# Fitting a helical minibinder to a TIGR04076 family protein

A tryptophan on a loop is the landmark of this site, which also includes helices rich in nonpolar side chains. It belongs to the target, a TIGR04076 family protein from Oscillospiraceae, shown here as what may be a single domain.

Target sequence: MGSIPTRSTKEREEVFFSEISSSFSTLILLQGGRPPMKKVRITVMKMARYEDLIASYENPIEHACDMQLGQVFVANGWEKPDGLCTSAWESMSPFVMALAHGGTDFYDGWMKNPASAMISCNDGFRPVSFLLEALDEDAD

The starting design, a 79-residue minibinder with three helices: NRRLEEILLLAERYIRIVETLARIDKDEEVAESVLQSFFERFMKKALEKGLSDEDLQELADVFEDAEEKLEELYERKRQ

Computed backbone of the complex, before any changes:
């Protein structure tokens, strides 16, 4: 069986979206597609440890966290970067998505750099603080 | 339809991210842009999996409902 000529991916998408009833379909057709998302850099900035809480409330553990100070991840799209802690991603992903789409100035002047956010993981004994920064580079 | 159900469950997870954006960002346009990005990706995924036009319309309706809820959330913030 030989190759069957097909419309380009963009042409197939445009034909489909013109045929389906949706306000989003109309917007995509009028815009000719979405502007590209930006990459977001995620940097481990601080690894805290609350010894008093650990001594008072936590059972002994052998291993707590695989993050390392200064470690860098890059969100390339809306998927969690490999190696990033899932609980940290759950805390930060709304900010990552907003930054990737050009969102800035969260909470009305929170960050000195408006294209950034400071988000911790959800570990109450050993919170890890992550700096999120929008990059000028487009996501793939 | 098992293929549709799997896609709907994943879409619901991502729509909740957009609802969270209404709490952290004053700019409704950013939240709408994120929601539209999810819509495009999920519709493309559904097309690739061969879902029927009826199933594709059902997925699109879920995103329309999410957009309406997002508008309501931002209306409350303006008060």

All structures and effects on binding described here came from prediction, and none from laboratory measurement. Each trial changed binder residues in the reference, the best design up to that point.

## Trial 1: V30F, S37T, F38W

On binder helix 2, V30 rested on target A98 and G103, S37 grazed target M37 and H101, and F38 lay against target W78 and M97. The predicted binding outlook was negative. The variant could not be placed reliably, so no contacts explain the result, though the larger side chains may have crowded the interface.

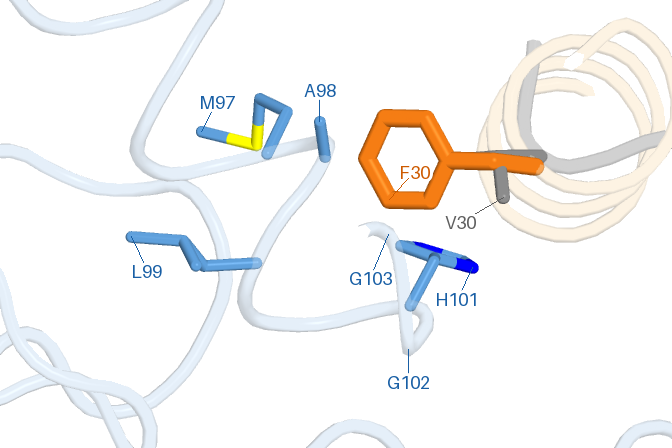
V30F overlaid on the reference pose near target A98 and G103, with the old side chain gray, the new one orange and target residues blue. Each close-up shows one of several predicted models, with close polar atoms joined by dashes; the description keeps to bonds found in a majority of the models.

## Trial 2: D53R

D53, on binder helix 3, had no stable target partner. Against the reference, the D53R variant won on predicted affinity and replaced it. Arginine formed a salt bridge with target E19 and a hydrogen bond to its backbone. A long, positive side chain probably suited this acidic neighbor better than a short, negative one.

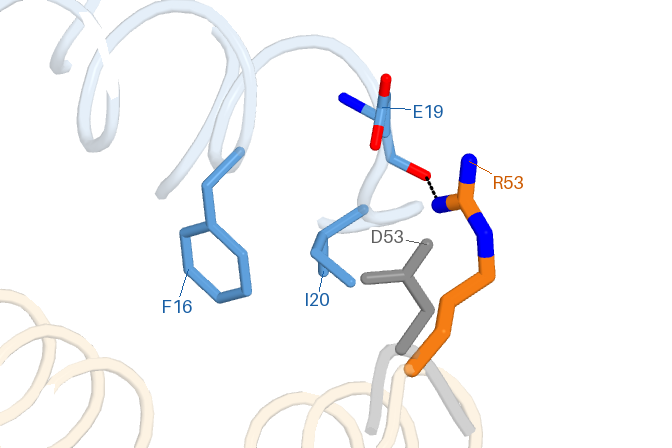
D53R beside target F16, E19 and I20.

## Trial 3: R23Y, D25T, F63Y

Binder R23, on helix 1, brushed target Y107, loop residue D25 lay against target F106, and F63, on helix 3, met target F24. Swapping in these changes gave a binder predicted to be stronger, and all three were kept. Binder Y23 settled against target Y107, T25 only skimmed target T104 and F106, and Y63 contacted target L27. Pairing the aromatic rings of Y23 and target Y107 may have helped, but no change was tested alone.

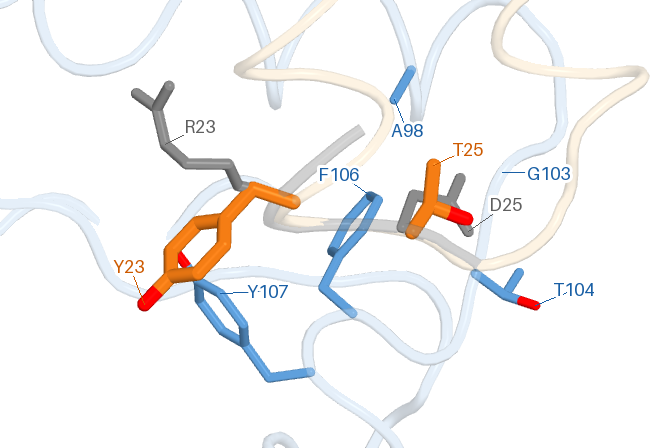
D25T and R23Y near target T104, F106 and Y107.

## Trial 4: L21I

L21, on binder helix 1, by now made only faint contact with target P94. With L21I in place, the target was predicted to be engaged better, and this became the reference. Isoleucine sat against target P94 and A98, while binder S33 regained a hydrogen bond to target H101. Branching nearer the backbone probably fitted the surface formed by the compact proline and alanine.

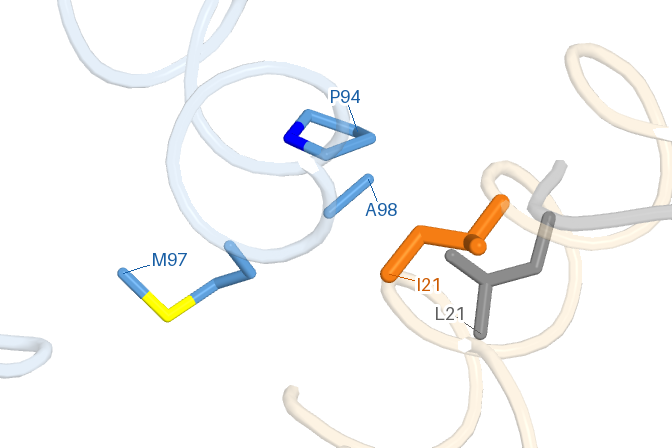
L21I facing target P94, M97 and A98.

## Trial 5: I24F, V30A, R41M

Binder I24, on helix 1, touched target F95, F106 and Y107, sharing a backbone hydrogen bond with the last. On helix 2, V30 met target A98 and G103, and R41 lay on target W78 while pairing with target E79. The computed outlook was unfavorable. The new phenylalanine added target P94 and A98, but alanine hardly reached its neighbors, and methionine kept W78 without the salt bridge. Those losses may have outweighed the ring's wider reach.

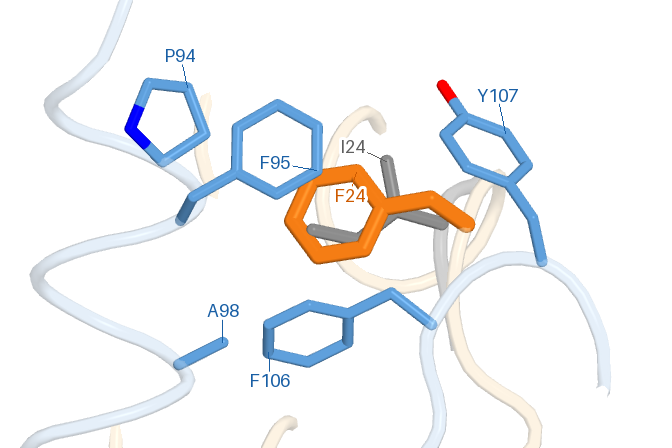
I24F among target P94, F95, A98, F106 and Y107.

## Trial 6: Y14M, F39Y, E40R

Y14, on binder helix 1, touched target W78. On helix 2, F39 met target F24, and E40 lay along target L27 and Q31 with a salt bridge to target R34. This variant lost to the reference on predicted affinity. Methionine found no lasting partner, tyrosine moved to target L29, and arginine hydrogen-bonded to that residue's backbone while lying against target R34. Replacing a salt bridge with adjacent positive charges was one plausible cost.

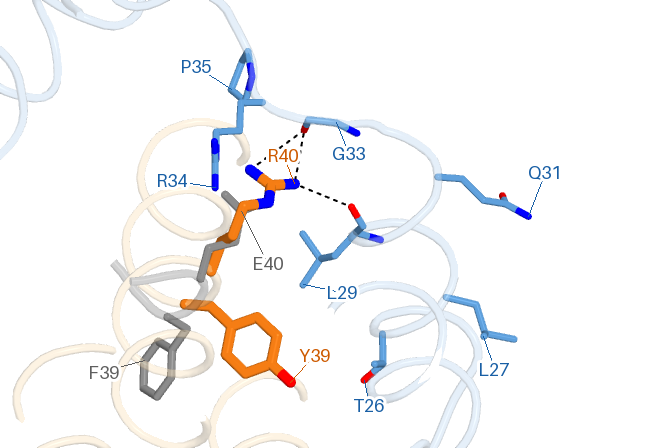
E40R and F39Y near target L27, L29, Q31 and R34.

## Trial 7: S37D

Binder S37 lightly touched target R34, M37 and H101. Swapping in S37D left a binder predicted to be about equally good, so the reference stayed. Aspartate hydrogen-bonded to target W78 and leaned on target H101. The cost of stripping water from its charge may have offset those gains.

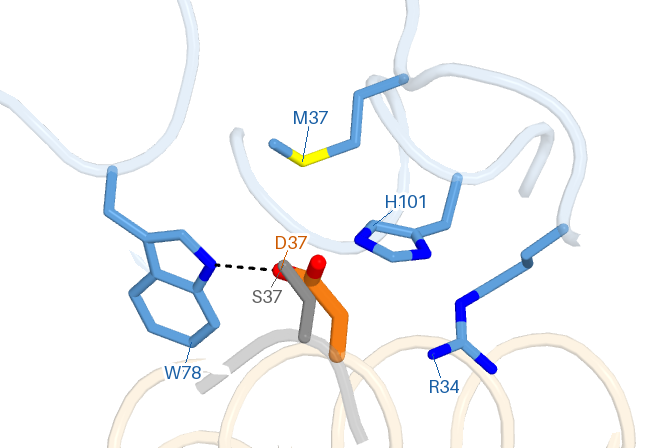
S37D amid target R34, M37, W78 and H101.

## Trial 8: Y14F, Q36N, L47N

Binder Y14 contacted target W78, while on helix 2, Q36 met target L27 and L47 covered target F16 and F17. With these changes, modelled engagement was far worse than for the reference. The binder shifted, position 14 let go of the tryptophan, and both asparagines made only glancing contact. Putting a small polar group opposite two phenylalanines was a likely contributor, though it was not isolated.

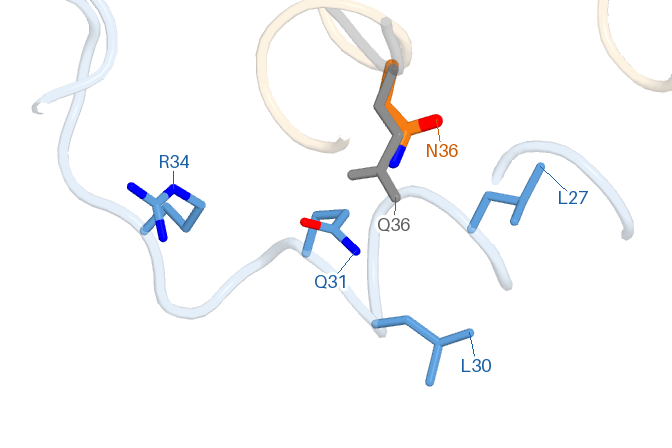
Q36N near target L27, L30, Q31 and R34.

## Trial 9: F38S

Binder F38 rested against target W78 and M97. The predicted outlook for F38S was roughly neutral, and the reference was retained. Serine made no persistent contact, but binder I24, V34 and L35 picked up target P94, W78 and F24, respectively. These neighbors may have compensated for the missing ring.

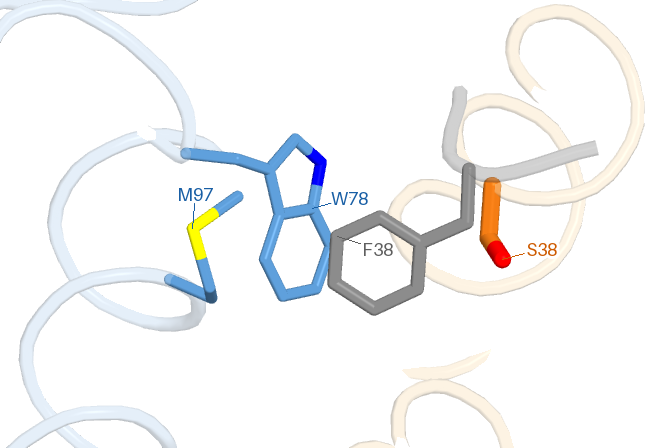
F38S opposite target W78 and M97.

## Trial 10: V30I, F39I, R53L

Binder V30 touched target A98 and G103, F39 met target F24, and R53 paired with target E19. Against the reference, the variant lost on computed affinity. Binder I30 added target H101 and G102, and I39 kept target F24, but L53 had no steady partner. Losing the salt bridge seemed the likeliest cause, consistent with trial 2.

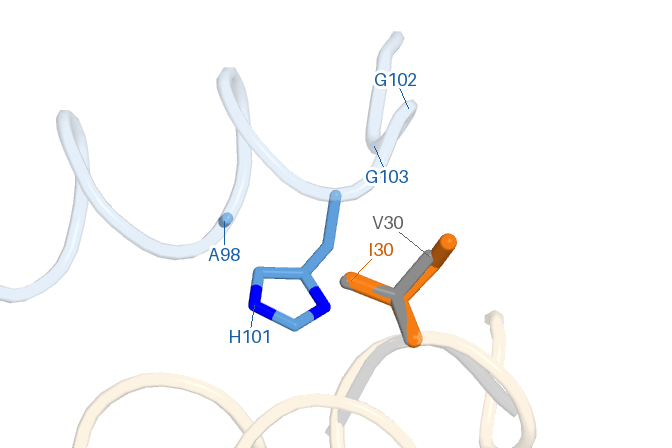
V30I beside target A98, H101, G102 and G103.

## Trial 11: L56K

L56, on binder helix 3, nestled against target F16 and I20. Swapping in lysine left a binder expected to be weaker. Lysine retained only the phenylalanine contact, the pose moved, and binder Q57 also parted from target I20. This nonpolar patch probably accommodated a charged side chain poorly.

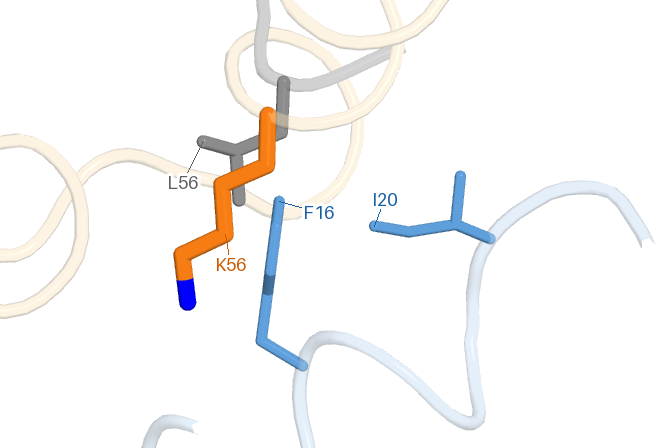
L56K next to target F16 and I20.

## Trial 12: Q36E, S37V, Y63F

Binder Q36 met target L27, S37 skimmed target R34, M37 and H101, and Y63 spanned target F24 and L27. With these changes in place, the target was predicted to be engaged less well. Valine reached target R34, W78 and H101, while binder E36 and F63 both touched target F24 and neither held target L27. Giving up that leucine, or bringing a charge to a nonpolar surface, may have been responsible.

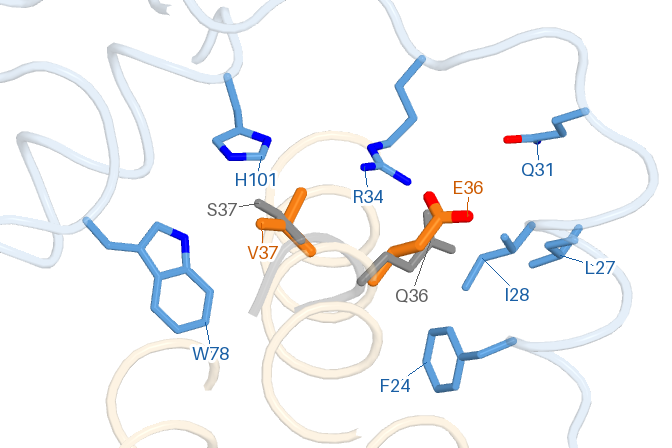
Q36E and S37V with target F24, L27, R34, W78 and H101.

## Trial 13: S37D, E40F, Q57R

Binder S37 still grazed target R34, M37 and H101. E40 touched target L27 and Q31 and paired with target R34, while Q57, on helix 3, met target I20. The predicted outlook was positive, and the variant became the reference. Aspartate leaned on target H101, phenylalanine covered target I28 and Q31, and arginine added hydrogen bonds to target S21 and the backbone of target I20. Since S37D alone had been neutral, the new ring contact, arginine's bonds or both probably mattered more.

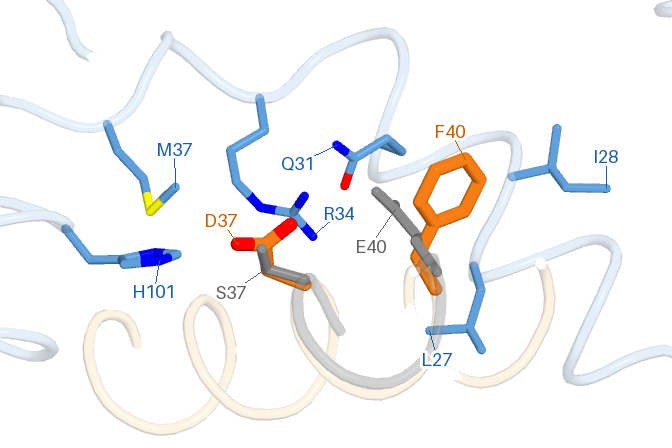
S37D and E40F near target I28, Q31, R34 and H101.

## Trial 14: I17T, I21A, Y23L

Along binder helix 1, I17 touched target S93 and P94, I21 met target P94 and A98, and Y23 lay against target Y107. Swapping in these changes left a binder predicted to be much weaker. Threonine kept its partners, but alanine lost target A98 and leucine made no stable contact. The backbone hydrogen bond between binder I24 and target Y107 also vanished, suggesting that the smaller side chains together loosened this helix's hold.

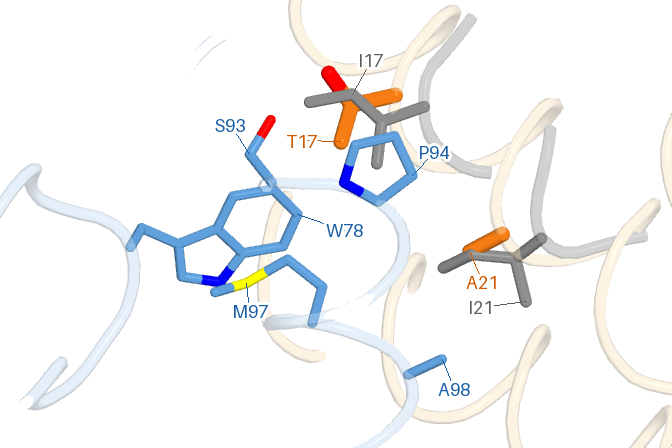
I17T and I21A facing target S93, P94 and A98.

## Trial 15: I21L

Binder I21 sat against target P94 and A98, and this change restored the starting residue. With I21L in place, computed engagement was far worse. Leucine merely brushed both partners, and the other binder helices lost contacts with target F17, L27 and I28. Because leucine and isoleucine are isomers, this result, like trial 4, pointed to shape rather than size.

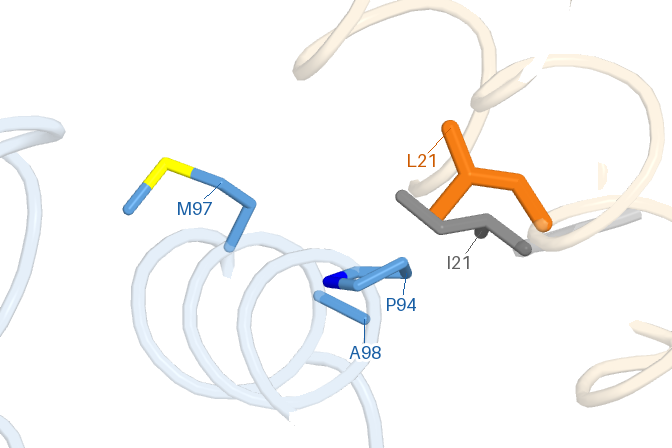
I21L beside target P94, M97 and A98.

## Trial 16: F40M

Binder F40 covered target I28 and Q31. The F40M variant roughly tied with the reference on predicted affinity and was not adopted. Methionine kept both partners and added target L27, which binder F39 released. A flexible nonpolar chain could apparently stand in for the ring.

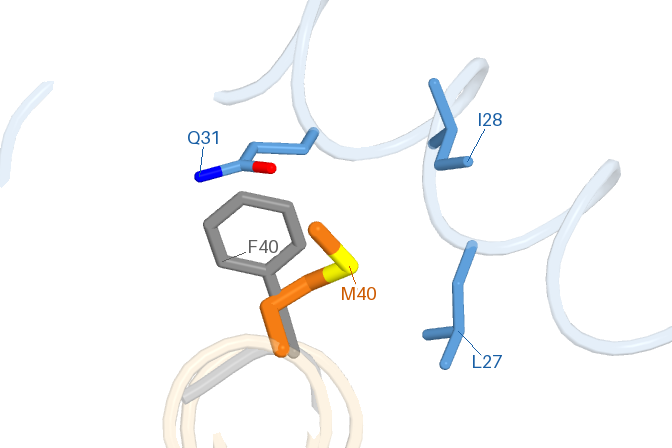
F40M alongside target L27, I28 and Q31.

## What the predictions favored

The best design came from trial 13 and was predicted to bind far better than the start. It carried L21I, R23Y, D25T, S37D, E40F, D53R, Q57R and F63Y.

Final sequence: NRRLEEILLLAERYIRIVETIAYITKDEEVAESVLQDFFFRFMKKALEKGLSREDLRELADVYEDAEEKLEELYERKRQ

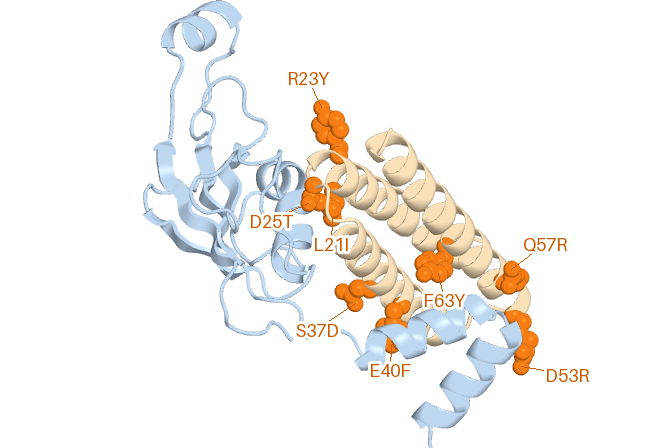
The final complex, with the target pale blue, the binder pale orange and side chains differing from the start as orange spheres.

Single changes gave the clearest guidance. The predictions favored isoleucine at binder position 21 against target P94 and A98, arginine at 53 opposite target E19, and nonpolar leucine at 56 against target F16 and I20.

Combined changes suggested, less firmly, an aromatic residue at binder position 23 beside target Y107, with the neighboring backbone hydrogen bond intact. They also supported leucine at 47 over target F16 and F17, arginine at 57 near target I20 and S21, and a large nonpolar residue at 40, where phenylalanine and methionine served alike. Binder positions 37 and 38 were more forgiving, accepting aspartate and serine, respectively.

The predictions argued against leucine at binder position 21, trimming several helix 1 contacts at once, giving up the salt bridge to target E19, and placing polar or charged groups where binder leucines covered target F16, F17 and I20.